Substitutions in a minibinder against an aspartyl/asparaginyl/proline hydroxylase domain

The target was an aspartyl/asparaginyl/proline hydroxylase domain-containing protein, possibly just one domain of it. Its site spanned helices, strands and loops, mixing hydrophobic patches with charged side chains and accessible backbone.

Target sequence: MSFYKIEPFWDDEYKHLEYINEPFNDSESVKKWLAMGFQNKICGDMCDMRSRQPSWNNKIIEYFESKGWADVGTSYYRMSPGTVMPLHSDLYRAYVKKFGLEDKKHTIRRALVLLEDWQPGHYLDCMGQAFVHWKAGDIVEWAYDTPHTAANIGMTNRYTLQVTGHLE

Starting minibinder, 67 residues: SRFNFFDLRVPMDDEERREVKEFIDFLERALREAIAAGDEPQARLVRELLEGAKRDYASGELPFAFQ

Backbone model:
Amino acid sequence: MSFYKIEPFWDDEYKHLEYINEPFNDSESVKKWLAMGFQNKICGDMCDMRSRQPSWNNKIIEYFESKGWADVGTSYYRMSPGTVMPLHSDLYRAYVKKFGLEDKKHTIRRALVLLEDWQPGHYLDCMGQAFVHWKAGDIVEWAYDTPHTAANIGMTNRYTLQVTGHLE
Amino acid sequence: SRFNFFDLRVPMDDEERREVKEFIDFLERALREAIAAGDEPQARLVRELLEGAKRDYASGELPFAFQ
């Protein structure tokens, strides 16, 4: 897991995208969370960028390509007040199938680009390290199978950018 | 090269389609149980999950893996 920063060169176009609630594709985790008594909204909303994406989206992709990432994709994520993402590691099922990474999952990287300054009640924990008080342009990067959790117990939407790629 | 990550939605195979159908069945049972218990917060959560799972099943595509 690494933490670093870039210049927040973007505008607020990420707030005006078409967000849809994306069901969690790890049914075993969801079953476990329900059995544990989670009652908050689980899984935030993701943006379908097939029809529209921010004008600066390619600059983000270029940055991660310059770090050596291949097959780089972006997905904008919105967590409304009261939404939780309980502790989990991502499966990457579609990404692995698309790029034939079944024997190379260890090369997969994800970064969370924090699009705006922290607001009270917004939360991220990655590998047991808590992230609050972040600034726009802060980045948390993790490897395949890294445990993480997120929450929004604040009064405003939590906007982040997920970036996925792999090393060679 | 570059791509829009939403282009990564891939068709479900038969086993994945069965898994999603079984998940829908589980959620329908969980919803009935929450309603019978009078647990309105739980029922609301399960309805949202069920609606999403049905949407994915109807599309026939694996969603992008969330964070």
């Amino acid at each position: 897991m690494s933490f670093y920063k870039i210049e927040p060169f973007w505008d607020d176009e990420y707030k005006h995208l078409e967000y849809i609630n994306e069901p969690f594709n790890d049914s075993e985790s969801v079953k476990k969370w329900l059995a544990m008594g989670f009652q908050n909204k689980i899984c935030g909303d993701m943006c379908d960028m097939r029809s529209r994406q921010p004008s600066w989206n390619n600059k983000i992709i270029e940055y991660f390509e310059s770090k050596g990432w291949a097959d780089v994709g972006t997905s904008y994520y919105r967590m409304s007040p009261g939404t939780v993402m309980p502790l989990h590691s991502d499966l990457y099922r579609a990404y692995v199938k698309k790029f034939g990474l079944e024997d190379k999952k260890h090369t997969i990287r994800r970064a969370l680009v924090l699009l705006e300054d922290w607001q009270p009640g917004h939360y991220l924990d990655c590998m047991g390290q808590a992230f609050v008080h972040w600034k726009a342009g802060d980045i948390v990067e993790w490897a395949y199978d890294t445990p993480h959790t997120a929450a929004n117990i604040g009064m405003t939407n939590r906007y982040t950018l997920q970036v996925t790629g792999h090393l060679e | 090269s570059r791509f829009n990550f939403f282009d990564l939605r891939v068709p479900m195979d038969d086993e994945e389609r069965r898994e999603v159908k079984e998940f829908i069945d589980f959620l329908e049972r969980a919803l009935r149980e929450a309603i019978a218990a009078g647990d309105e917060p739980q029922a609301r959560l399960v309805r949202e999950l069920l609606e999403g799972a049905k949407r994915d099943y109807a599309s026939g595509e694996l969603p992008f893996a969330f964070q």

All structures and binding changes here were computed predictions, not experimental observations. Each variant was compared with the running best, initially the starting design.

The first variant carried Arg2→Asn in the binder's N-terminal loop. Arg2 lay against target Ile61 and formed salt bridges with Glu62 and Glu65. There was reason to expect neither stronger nor weaker binding. Asn2 kept the Ile61 contact and hydrogen-bonded to target Asn58, which may have offset the lost salt bridges. Arg2 stayed.

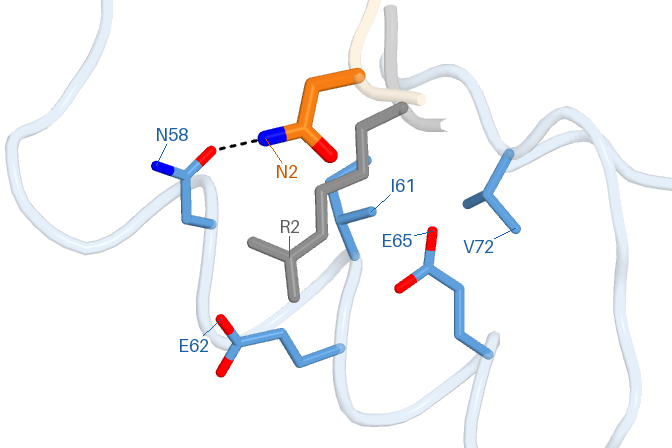
Arg2→Asn, with the old side chain in gray, the new in orange, and target residues including Asn58, Ile61, Glu62 and Glu65 in blue. In every panel, a dashed line is a polar contact in that particular model; only those that persist from model to model count as bonds in the text.

Val10→Phe changed a residue in the binder's first strand that touched target Ala94 and Lys97. The model said the interface remained about as strong. Phe10 met Ala94 and Lys98, apparently just trading one lysine for another, and was not kept.

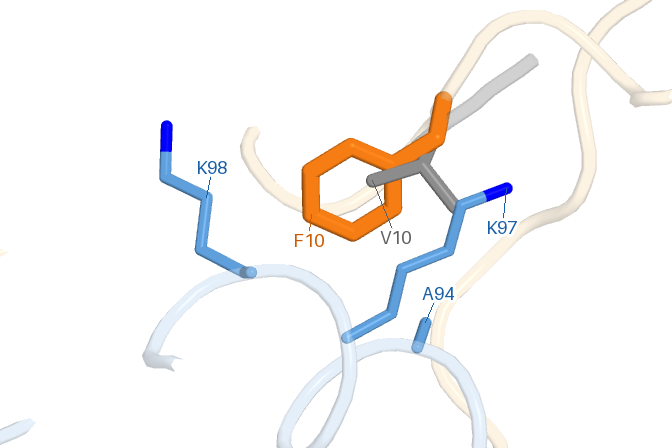
Val10→Phe beside target Ala94, Lys97 and Lys98.

Asp7→Trp and Leu8→Ile came together in the N-terminal loop. Asp7 grazed target Arg50 and Lys98, while Leu8 rested on Tyr95 and Lys98. Predicted affinity held steady. Trp7 lay against Arg50 and Ile8 added target Phe99, but binder Glu48 now sat near target Asp45, where repulsion may have cancelled the extra packing. Neither substitution was retained.

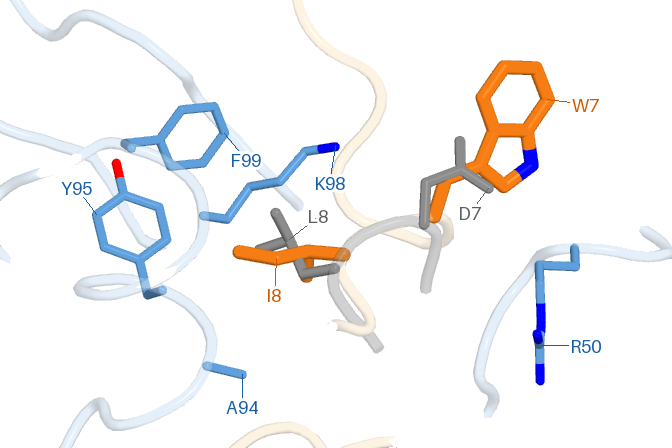
Asp7→Trp and Leu8→Ile with target Arg50, Tyr95, Lys98 and Phe99.

Phe5→Met replaced a ring in the same loop that contacted target Thr74 and Thr164. With methionine introduced, binding was expected to stay about the same. Met5 ran along target Gly73, Thr74 and Ser75, suggesting that a flexible hydrophobic chain could also cover this strand. Phe5 remained.

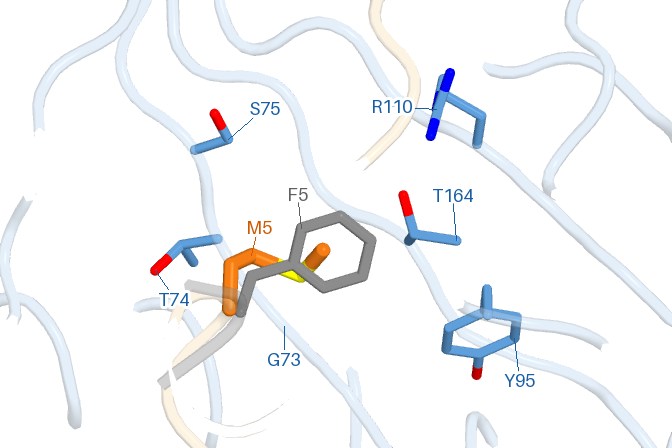
Phe5→Met near target Gly73, Thr74, Ser75 and Thr164.

Phe66→Asn altered the binder's C-terminal loop, where Phe66 touched target Phe24, Cys43, Met46 and Met85 and its backbone hydrogen-bonded to Arg110. There was no reason to expect a change in binding strength. Asn66 only brushed target Phe24 and Tyr77, but binder Phe5 picked up Met46, perhaps compensating. The running best was unchanged.

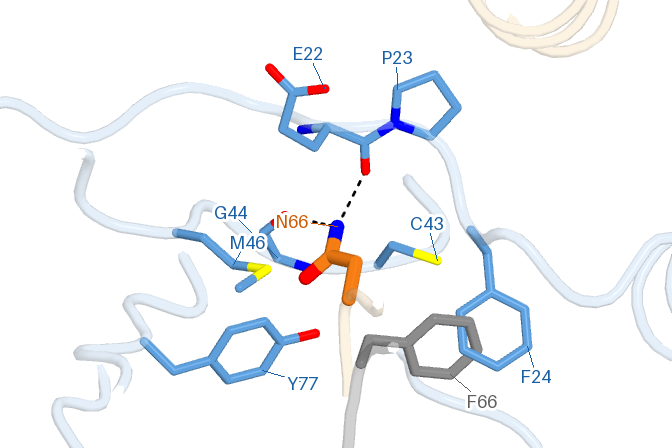
Phe66→Asn among target Phe24, Cys43, Met46 and Tyr77.

Phe3→Trp and Phe64→Tyr changed both terminal loops. Phe3 contacted target Asp71, Val72, Gly73 and Phe99, and Phe64 contacted Met46. According to the model, the pair left interface strength intact. Trp3 added packing with target Tyr95 and Thr164 and hydrogen bonds to the Asp71 and Val72 backbone, while Tyr64 traded Met46 for hydrogen bonds to Arg110 and Thr164. Polar groups must shed water to form such bonds, which may have erased the gain. Both phenylalanines stayed.

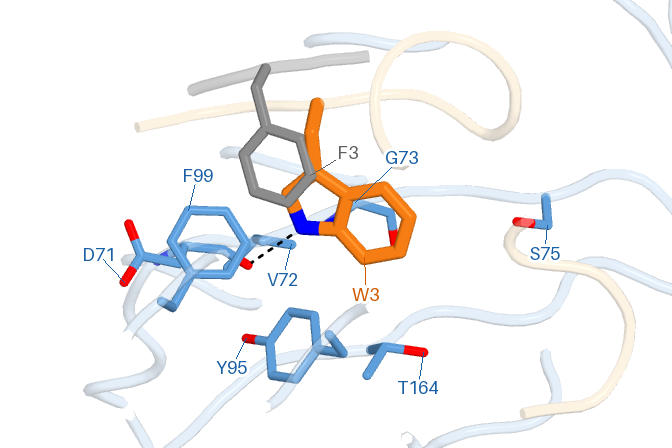
Phe3→Trp with target Asp71, Val72, Tyr95, Phe99 and Thr164.

Phe26→Tyr added a hydroxyl to a ring in the binder's first helix that leaned on target Lys31. Predicted affinity improved, and this variant became the running best. Tyr26 leaned on the same lysine, so the contacts did not explain the gain, though a more polar ring might suit a spot beside a charged residue.

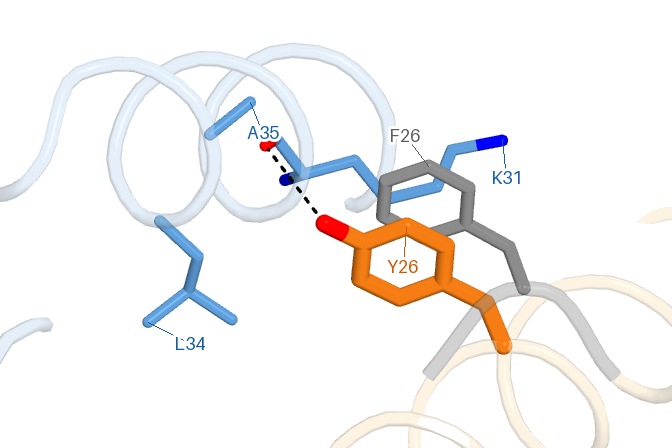
Phe26→Tyr beside target Lys31, Leu34 and Ala35.

Gln67→Ser shortened the binder's last residue, which in the running best touched target Tyr77 and Met85. With serine in place, binding was predicted to stay much the same. Ser67 hydrogen-bonded to target His88, Asp90 and His148, while binder Arg9 lost a salt bridge to target Glu22. Gains and losses may have balanced, and Gln67 was kept.

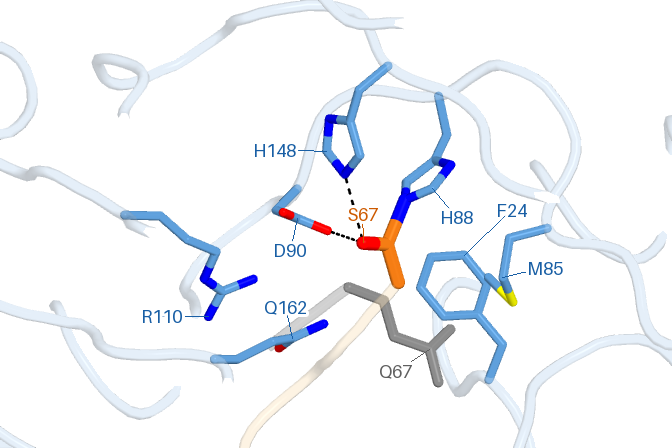
Gln67→Ser with target Met85, His88, Asp90 and His148.

Phe23→Leu removed a first-helix ring that lay across target Ser27, Val30 and Lys31. There was reason to expect weaker binding. Leu23 kept Ser27 and Val30 but missed Lys31, and binder Gln67 lost target Tyr77. Leucine probably covered too little of the target helix, and Phe23 stayed.

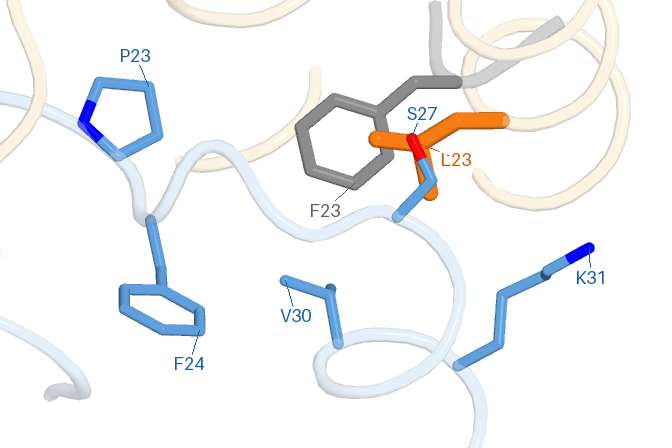
Phe23→Leu near target Ser27, Val30 and Lys31.

Glu48→Asp shortened a residue in the binder's second helix that scarcely reached target Asn21 and Lys41. The model said interface strength was essentially unaffected. Asp48 only grazed Asn21, consistent with a peripheral position, and was not carried forward.

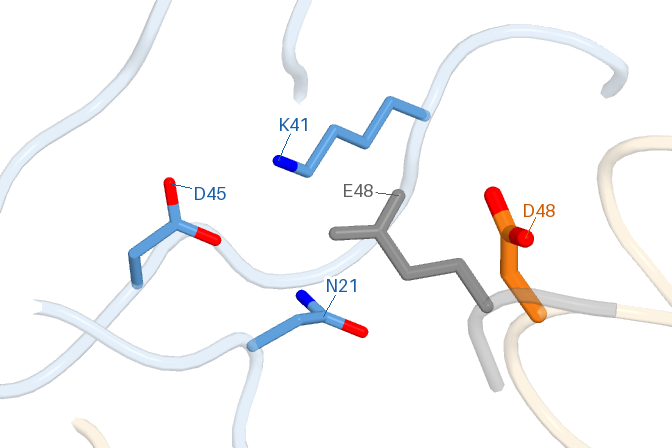
Glu48→Asp with target Asn21, Lys41 and Asp45.

Leu49→Tyr and Gly52→Trp enlarged two second-helix residues. Leu49 rested on target Leu34, and Gly52 made glancing contact with Asn21 and Pro23. Computed affinity declined. Tyr49 met target Pro23 and Val30, Trp52 met Glu22 and Pro23, and binder Arg55 lost its hydrogen bond to the Asn21 backbone. The combined bulk may have shifted the helix, and both were dropped.

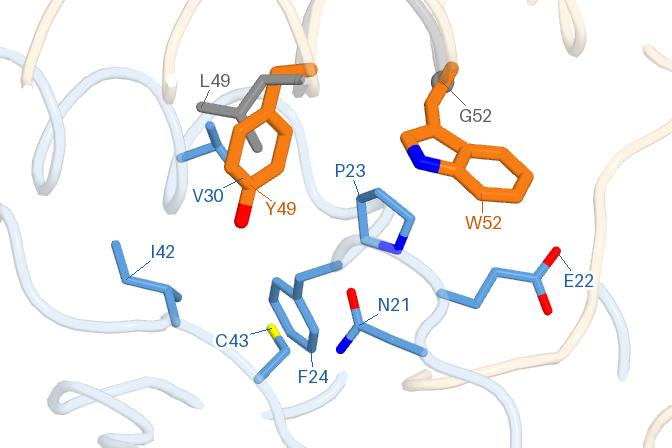
Leu49→Tyr and Gly52→Trp, with the old binder laid onto the new pose, near target Asn21, Glu22, Pro23 and Val30.

Gln42→Arg and Leu49→Phe also changed the second helix. Gln42 skimmed target Leu34 and Gln39, and Leu49 touched Leu34. With both introduced, binding was expected to improve, and the pair joined Tyr26 in the running best. Phe49 reached target Phe24, Val30 and Ile42, while Arg42 lay along Leu34 and hydrogen-bonded to its backbone. Together they plausibly covered more of this hydrophobic patch, but neither was tested alone.

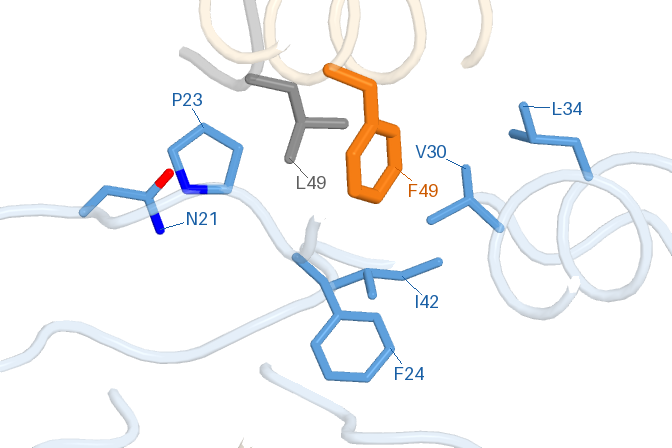
Leu49→Phe among target Phe24, Val30, Leu34 and Ile42.

Pro11→Trp replaced a first-strand residue whose backbone hydrogen-bonded to target Lys97. The model said this weakened the interface. Trp11 kept that bond without adding packing, and despite some gains elsewhere, binder Ser1 lost hydrogen bonds to target Asp71 and Val72. Proline's rigidity may have helped position the N-terminal segment, and it was retained.

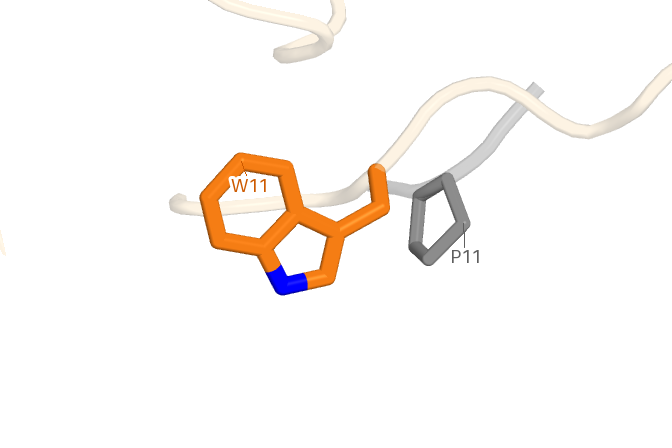
Pro11→Trp, with no target residue close enough to be drawn.

Val10→Tyr changed the adjacent position, where valine now touched target Ala94, Lys97 and Lys98. Predicted affinity fell. Tyr10 kept only Ala94, and binder Ser1 lost backbone hydrogen bonds to target Asp71. Phenylalanine had been tolerated here in the starting design, so the hydroxyl or the changed surroundings seemed likelier causes than size alone. Val10 stayed.

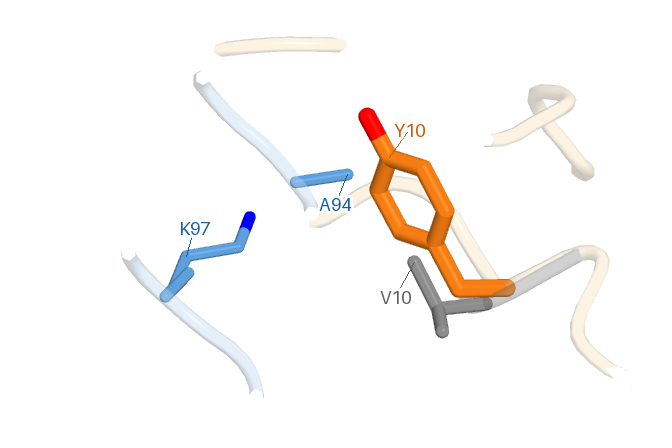
Val10→Tyr, with the old binder overlaid on the new pose, beside target Ala94 and Lys97.

Phe66→Asn was tried again, with Phe66 now only brushing target Phe24, Asp90 and Gln162. There was reason to expect stronger binding, and Asn66 entered the running best. It nestled against target Glu22, Pro23 and Phe24, hydrogen-bonded to the Pro23 backbone, and paired its own backbone with that of Asn25. The difference from the earlier attempt probably lay in context: the ring had little left to lose, and the amide found a partner.

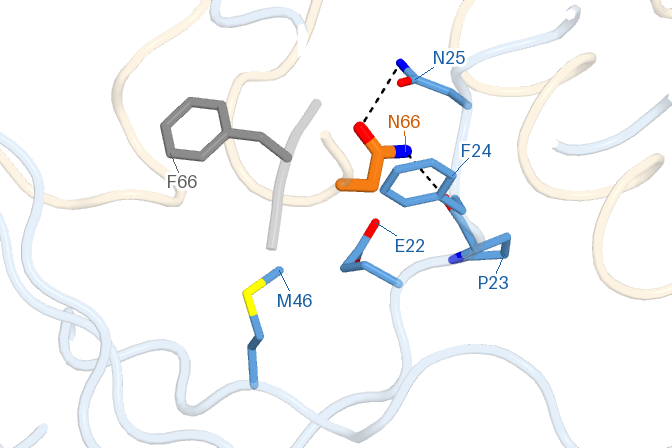
Phe66→Asn, with the old binder laid onto the new pose, beside target Glu22, Pro23, Phe24 and Asn25.

Ser1→His was combined with Phe49→Tyr. Ser1 hydrogen-bonded to target Asp71 and Val72, and Phe49 rested on Val30 and Ile42. The model said the interface became far weaker. His1 kept the Val72 bond and touched target Phe99 but lost Asp71. Tyr49 met target Pro23, Phe24 and Val30, and both it and binder Leu45 lost Ile42. Either substitution could have contributed, and neither was kept.

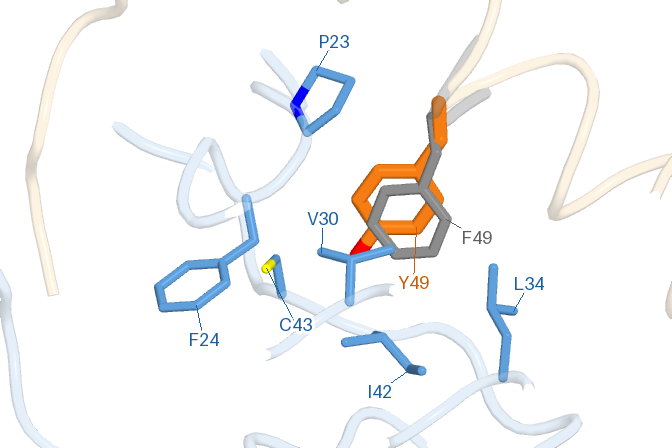
Phe49→Tyr with target Pro23, Phe24, Val30 and Ile42.

Tyr26→Phe and Phe49→Tyr moved a hydroxyl between the binder's helices. Tyr26 touched target Lys31, and Phe49 touched Val30 and Ile42. Predicted affinity declined sharply. Phe26 still met Lys31, while Tyr49 met target Phe24 and Val30, and Ile42 again lost contact with binder positions 45 and 49. A hydroxyl may have fitted poorly in that hydrophobic patch, though this variant also undid an earlier gain. Both substitutions were discarded.

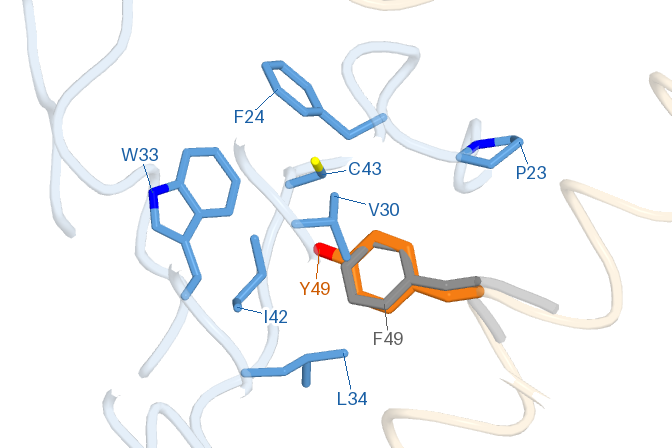
Phe49→Tyr near target Phe24, Val30, Trp33, Leu34 and Ile42.

Phe49→Met came with Gln67→Glu. Phe49 contacted target Val30 and Ile42, and Gln67 now hydrogen-bonded to the backbone of target Tyr92 and Arg93. With the pair introduced, binding was expected to weaken greatly. Met49 still reached Val30 and Ile42 and added Leu34, but Glu67 exchanged its predecessor's bonds for one from its backbone to target His88. The new charge, the lost ring or both may have been responsible, and the running best stood.

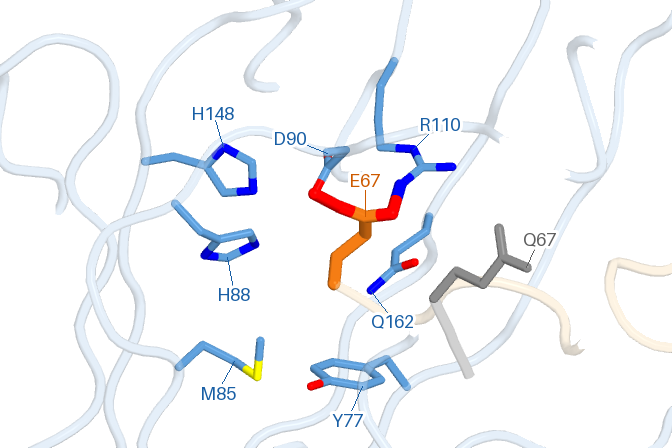
Gln67→Glu, with the old binder overlaid on the new pose, near target His88, Asp90, Arg110 and His148.

Leu27→Gln and Arg42→Phe changed one residue in each helix. Leu27 hardly touched target Leu34, whereas Arg42 lay along it and bonded to its backbone. There was reason to expect far weaker binding. The binder could not be placed reliably, so no new contacts could be read. Glutamine may have disturbed the binder's own hydrophobic packing, and a phenylalanine side chain could not supply arginine's hydrogen bond. Neither was kept.

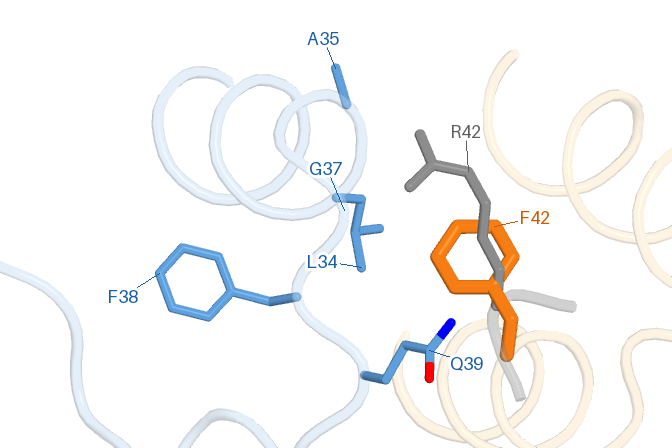
Arg42→Phe with target Leu34, Ala35, Phe38 and Gln39.

The overall best design carried Phe26→Tyr, Gln42→Arg, Leu49→Phe and Phe66→Asn. It was predicted to bind far better than the start, with a confidently modelled interface.

Final sequence: SRFNFFDLRVPMDDEERREVKEFIDYLERALREAIAAGDEPRARLVREFLEGAKRDYASGELPFANQ

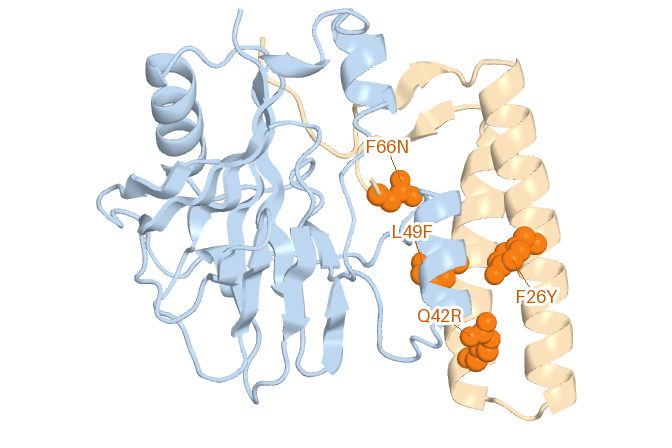
The whole final complex, with the target in pale blue, the binder in pale orange and the side chains that differ from the start as orange spheres.

The predictions favored broad hydrophobic cover of target Val30, Leu34, Ile42 and the Lys31 side chain. On the binder this meant phenylalanine at 23, tyrosine at 26, and phenylalanine at 49 paired with arginine at 42, alongside the untested Leu45 and Val46. At binder position 66 they favored a small amide, provided it could reach the target backbone around Pro23.

Across the rest of the site, binder Phe3, Phe5, Phe6, Leu8, Val10 and Phe64 supplied hydrophobic packing, with similar side chains tolerated at 3, 5, 8 and 64. Binder Ser1 and Gln67 hydrogen-bonded to target backbone, and the acidic Asp13, Glu16 and Glu19 paired with target Lys97 or Arg93.

The predictions disfavored leucine at binder position 23, tryptophan at 11 and tyrosine at 10. They also disfavored every variant with tyrosine at 49, as well as Met49 with Glu67 and Gln27 with Phe42, although these were tested only in pairs. Extra contacts alone often left predicted binding unchanged, while a substitution that was neutral in one design proved worth retrying once the rest of the interface had changed.